Student: The binder covers a patch of a Mov34/MPN/PAD-1 family protein from Bradyrhizobium, made of a helix face and neighbouring loops and strands.

The target's sequence is MINCPVSMIDETLTFLRAAGERNSECVVLWLGRPRPEGADIVEAYLPHQIARADRFQIPPEGMDMLRTKLRSGRLMVAAQVHSHPQEAFHSKADDAWAIVRHERALSLVVPRFARDTSLANFVEQTKVFRFSDRATWDEVPRAQVVQECLRIL

The starting 90-residue minibinder is RYIDLDKLTDEEFDLLFLISVFGGLDKESFKFFYYYIKYFLKKMSDDALESFNEEERKAFRKLLKALEDNDDDLEEFFKLFKEFLRELRR

Tutor: Its first two helices lie against that patch. Every structure and outcome here is computed rather than measured, and may be mistaken. Each design is compared with the parent, the best one so far.

Student: How would S29P change the binder's engagement with the target?

Tutor: It is predicted to strengthen engagement greatly, and this design becomes the parent. In the binder's second helix, Ser29 hydrogen-bonds to the backbone of target Ala96, whereas Pro29 rests against Ala96 and Trp97. Binder Phe22, Glu28 and Phe32 gain contacts, while Leu8 and Phe33 each lose one. Proline's rigid, nonpolar ring probably suits the tryptophan surface.

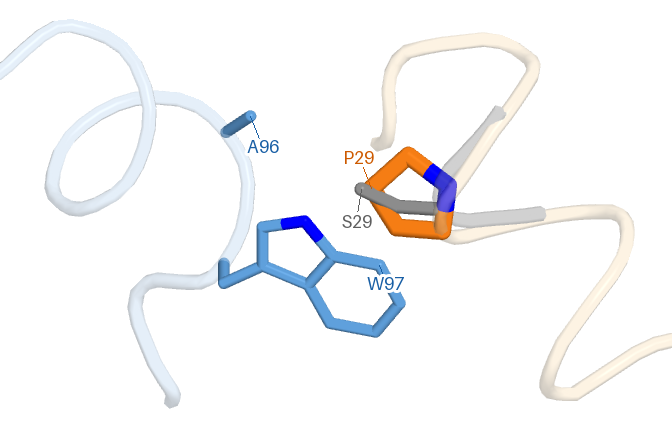
S29P beside target Ala96 and Trp97, with the old side chain gray, the new one orange and target residues blue. Here and below, any dashes link polar atoms that lie close in one sampled model; the text goes by what most predictions agree on, which may be fewer bonds.

Student: I'm deciding whether to order L5E/F17E. Does it bind better or worse than the parent?

Tutor: Far worse, by prediction. Binder Leu5, in the opening loop, lies against target Pro34, Arg74 and Leu75, and Phe17, in the first helix, against Leu66, Arg67 and Leu70. The new design cannot be placed reliably. Charges on these largely greasy spots are probably costly, though either replacement could be responsible.

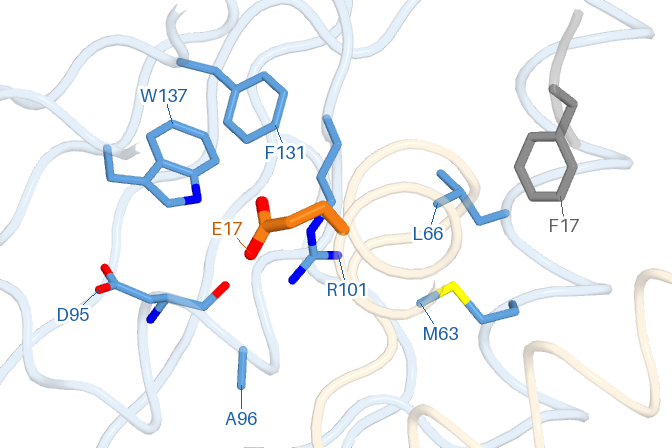
F17E laid onto the parent's pose, with target residues including Met63, Leu66 and Arg101.

Student: Does F13H/S20T weaken binding?

Tutor: No, predicted binding looks unaffected, so the parent stays. In the first helix, His13 keeps phenylalanine's contacts with target Leu70, Arg71 and Arg74, adding hydrogen bonds to Arg74 and the backbones of Leu70 and Leu75. Those may only repay the cost of taking a polar ring out of water. Thr20, like serine, bonds backbone to backbone with target Arg101 and touches His102.

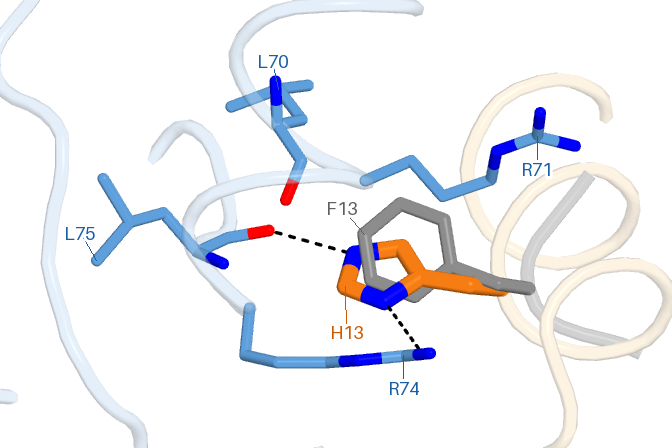
F13H among target Leu70, Arg71, Arg74 and Leu75.

Student: What would L8Q/F32L do to engagement?

Tutor: It weakens modelled engagement. Binder position 8 only grazes target Arg74 with either side chain. In the second helix, Leu32 keeps phenylalanine's contacts with target Gln57, Pro60 and Trp97 but misses Pro59, and binder Glu28 leaves Trp97. A flat ring may cover this surface better, though Gln8 could share the blame.

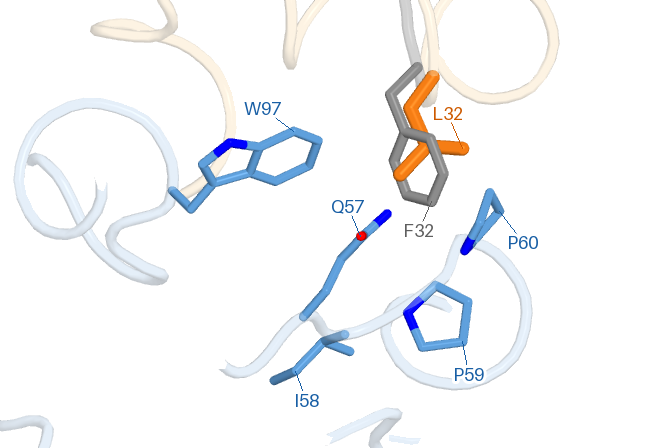
F32L near target Gln57, Pro59, Pro60 and Trp97.

Student: Would D6E/L8F/E28A/F33S be a better or worse order than the parent?

Tutor: Much worse; predicted binding drops sharply, with no dependable pose. In the parent, loop residues Asp6 and Leu8 just brush target Arg74, while in the second helix Glu28 meets Trp97 and Phe33 covers Pro60 and Met63. Trading that ring for a small polar serine is a plausible cause, but the four replacements cannot be separated.

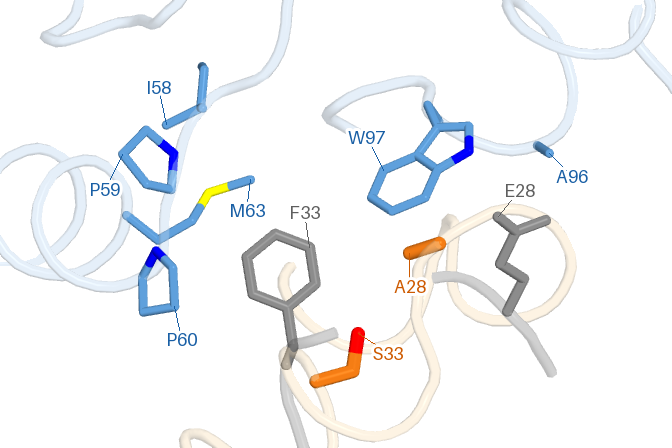
F33S and E28A laid onto the parent's pose, near target Pro60, Met63 and Trp97.

Student: Does I3V weaken binding?

Tutor: No, computed binding is about the same, and the parent stands. Either side chain in this binder loop hardly reaches target Pro34, so the missing methyl group probably has little to do.

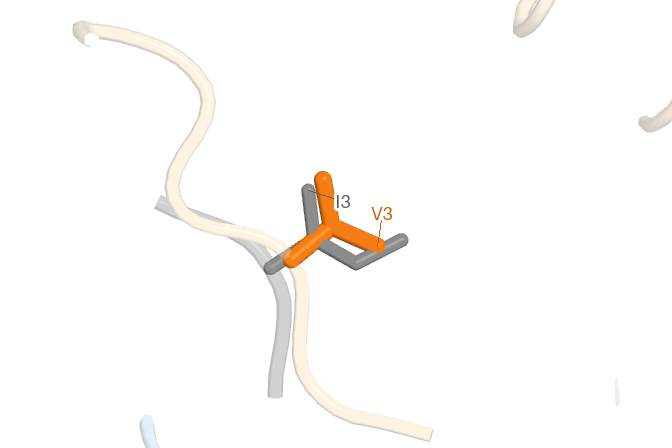
I3V, with no target residue close enough to be drawn.

Student: How would F13H/L25M/F33Y/F40V change engagement?

Tutor: It strengthens predicted engagement, giving a new parent. His13 makes the hydrogen bonds seen earlier. Tyr33 gives up target Pro60, keeps Met63, reaches Trp97 and hydrogen-bonds to the backbone of Ile58, which its added hydroxyl could allow. Loop residue Met25, like leucine, only skims target Arg101, and Val40 in the second helix keeps phenylalanine's contact with Arg67. No single replacement can take the credit.

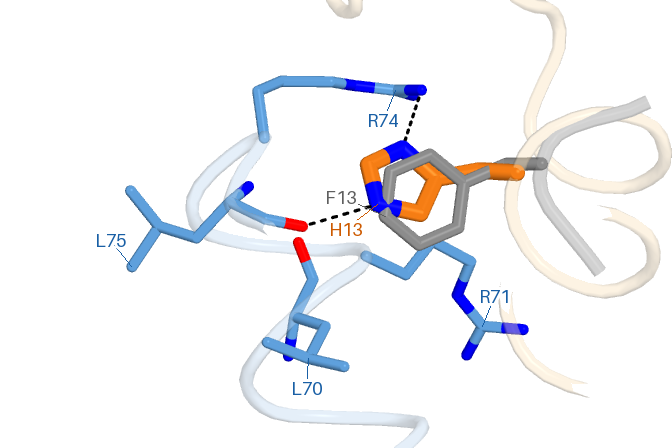
F13H beside target Leu70, Arg71, Arg74 and Leu75.

Student: If I order F17D, should I expect better or worse binding?

Tutor: Worse; modelled binding drops. Binder Phe17 now spans target Met63, Leu66, Arg67 and Leu70, whereas Asp17 reaches only Leu70. With this replacement isolated, the inference is firmer: a short, charged side chain suits this hydrophobic stretch poorly, despite the arginine nearby.

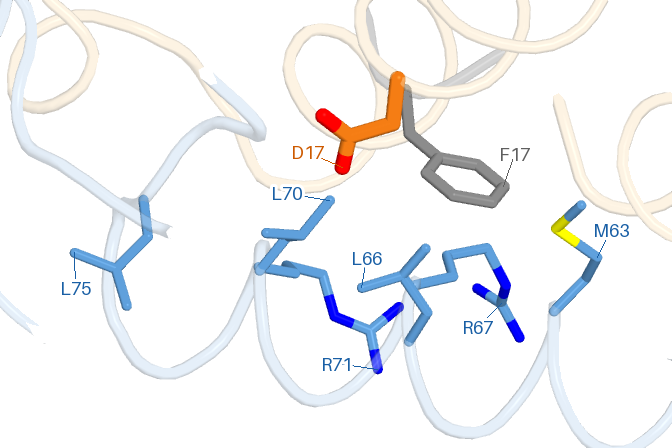
F17D facing target Met63, Leu66, Arg67 and Leu70.

Student: Does S20T alone weaken binding?

Tutor: No, it looks neutral in the prediction and is not adopted. Thr20 keeps serine's contact with target His102 and its bond to Arg101, which uses backbone atoms on both sides. Binder Val21 gains a contact with target Ile99, without evident benefit.

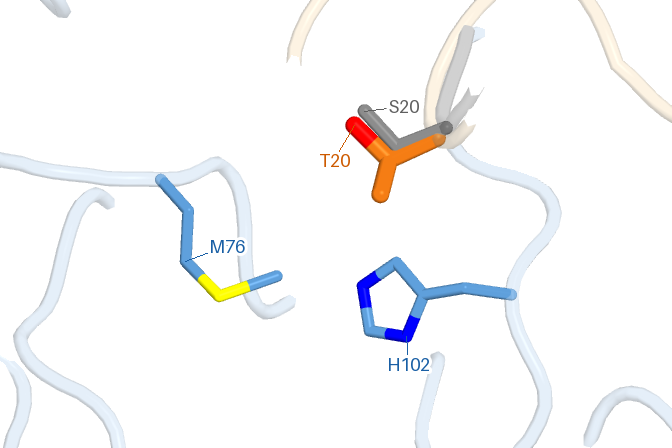
S20T near target Met76 and His102.

Student: How would R1K/Y2H/L5R/Y33F affect engagement?

Tutor: It leaves computed engagement about unchanged, so the parent remains. Lys1 loses arginine's faint touch on target Arg104, and His2 keeps Pro36 but not Pro34 or Arg35. Arg5 preserves leucine's contacts with target Pro34, Arg74, Leu75 and Met76, presumably through its long hydrocarbon stem, and bonds to Leu75's backbone. Phe33 regains Pro60 but loses the Ile58 bond, and binder His13's hydrogen bonds vanish too. Either these bonds matter little or the changes offset each other.

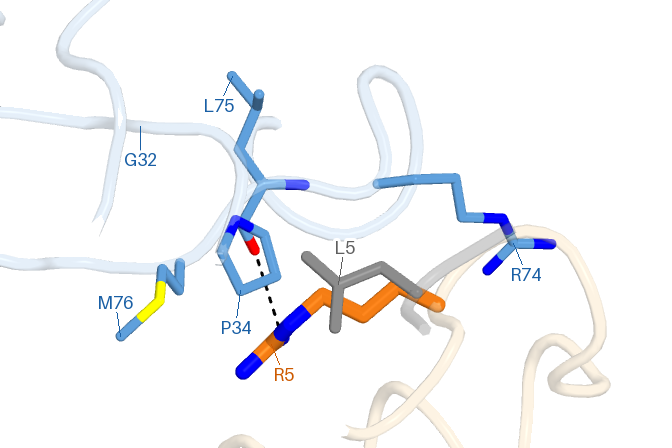
L5R among target Pro34, Arg74, Leu75 and Met76.

Student: Is F17Y/S20R better or worse to order?

Tutor: Neither; expected binding is about the same, and the parent is kept. Tyr17 still lies on target Leu66, Arg67 and Leu70, and now hydrogen-bonds to the backbone of Met63. Arg20 retains serine's contacts with Arg101 and His102, while binder His13 loses some hydrogen bonding. Position 17 seems to accept a hydroxyl provided the ring stays.

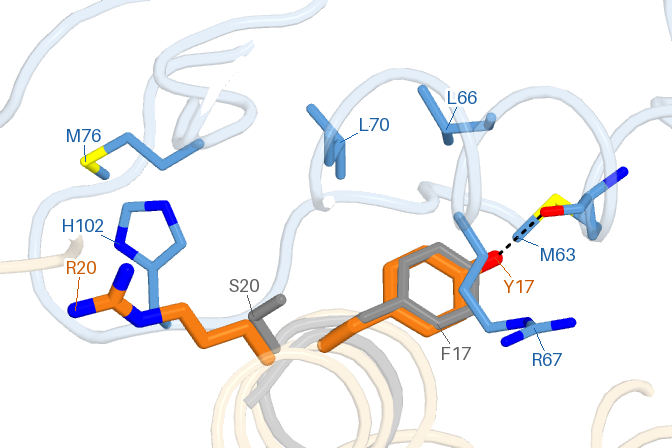
F17Y and S20R, with target residues including Met63, Leu66, Leu70 and His102.

Student: Does D14W/F22M weaken binding?

Tutor: Yes, in the prediction it does. Both sit in the binder's first helix. Asp14 forms salt bridges with target Arg67 and Arg71, whereas Trp14 merely leans on Arg67. Met22 keeps phenylalanine's contact with Met63, and the bonds from binder positions 6, 8 and 10 rearrange. Lost charge pairing is the likeliest explanation, though Met22 may contribute.

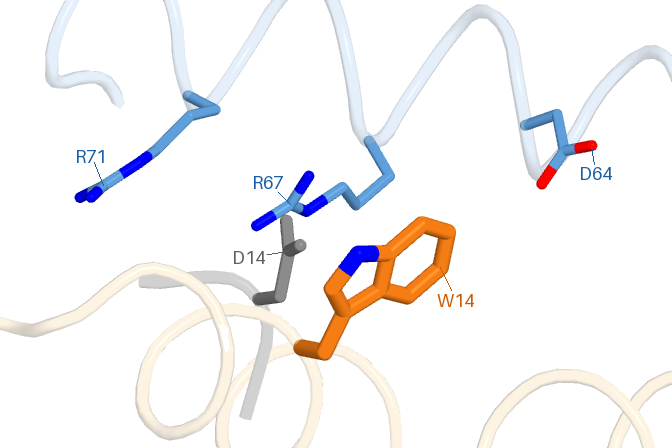
D14W near target Asp64, Arg67 and Arg71.

Student: How would F32Y/Y36D change engagement?

Tutor: It is expected to weaken engagement. Tyr32 keeps phenylalanine's contacts, touches target Pro59 and hydrogen-bonds to Gln57. A turn along the helix, Tyr36 covers target Pro60, Met63 and Asp64 and hydrogen-bonds to Asp64 and Arg67, but Asp36 retains only Pro60. That loss, with a negative charge brought near Asp64, probably accounts for the decline.

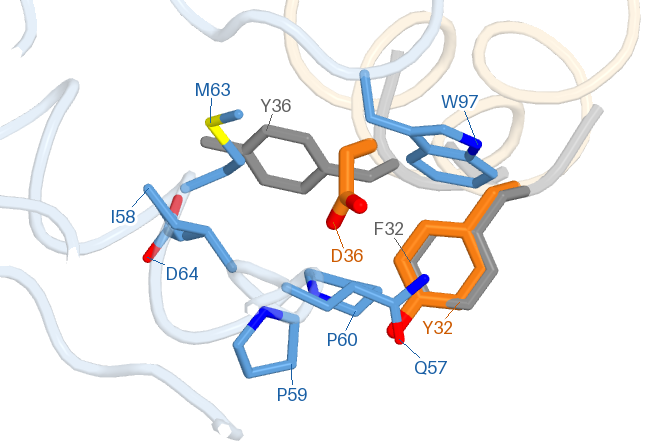
F32Y and Y36D, with target residues including Gln57, Pro60, Met63 and Asp64.

Student: Should I expect better or worse binding if I order Y2F/H13F?

Tutor: Neither; the two are predicted to bind similarly, so the parent holds. Phe2 covers target Pro34, Arg35 and Pro36 as tyrosine does. Phe13 gives up histidine's hydrogen bonds but still fits against Leu70, Arg71 and Arg74. This suggests that the ring's fit counts for more there than its polarity.

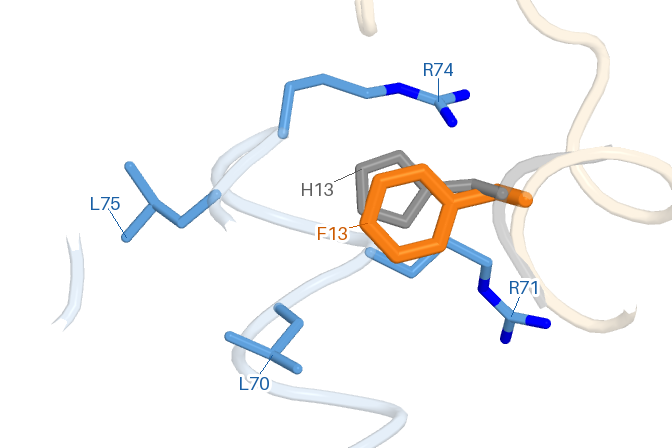
H13F among target Leu70, Arg71, Arg74 and Leu75.

Student: Does S20T/L67A weaken binding?

Tutor: No, it strengthens predicted binding and is carried forward. Thr20 again keeps serine's contacts with target Arg101 and His102, and binder Val21 gains Ile99. Binder position 67, in the third helix, has no lasting target contact as leucine or alanine. Since S20T alone is neutral on this same parent, the gain points to L67A or the combination, but the contacts do not explain it.

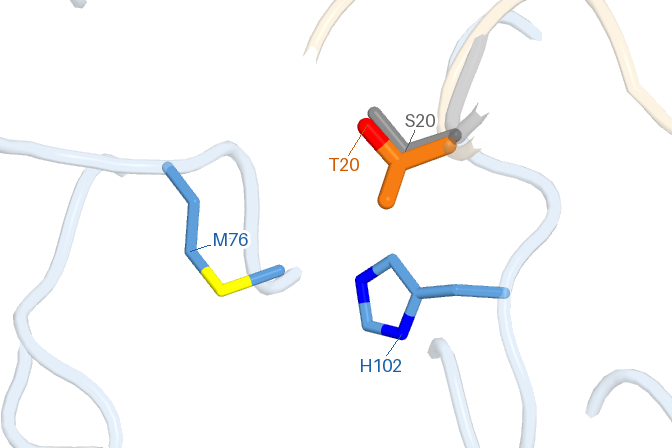
S20T beside target Met76 and His102.

Student: Which design is best overall?

Tutor: That last one, carrying F13H/S20T/L25M/S29P/F33Y/F40V/L67A. It is predicted to bind far better than the start, with a confidently modelled interface.

Its sequence is RYIDLDKLTDEEHDLLFLITVFGGMDKEPFKFYYYYIKYVLKKMSDDALESFNEEERKAFRKLLKAAEDNDDDLEEFFKLFKEFLRELRR

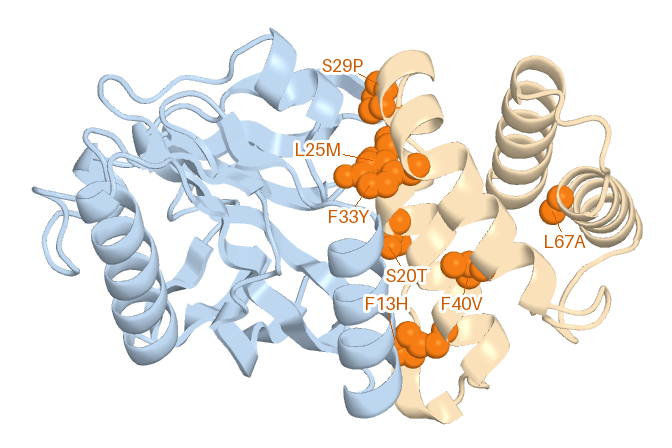
The whole final complex, target pale blue and binder pale orange, with side chains that differ from the start as orange spheres.

Student: So what does this target want from a binder?

Tutor: The predictions favor proline at binder position 29, against target Trp97, and an aromatic ring at 17, over Met63, Leu66 and Leu70. These have the clearest evidence. Combined replacements also support rings at 32 and 33 near target Pro60, Met63 and Trp97, tyrosine at 36 beside Asp64, and aspartate at 14 between Arg67 and Arg71. Position 13 takes phenylalanine or histidine, position 5 leucine or arginine, and position 20, bonding through its backbone, serine, threonine or arginine.

The predictions argue against an acid at 17 and, less directly, against acids at 5 and 36, shrinking the rings at 32 and 33, or removing the charge at 14. They favor keeping the hydrophobic patches covered and the target's arginines paired, while extra hydrogen bonds offer no dependable gain.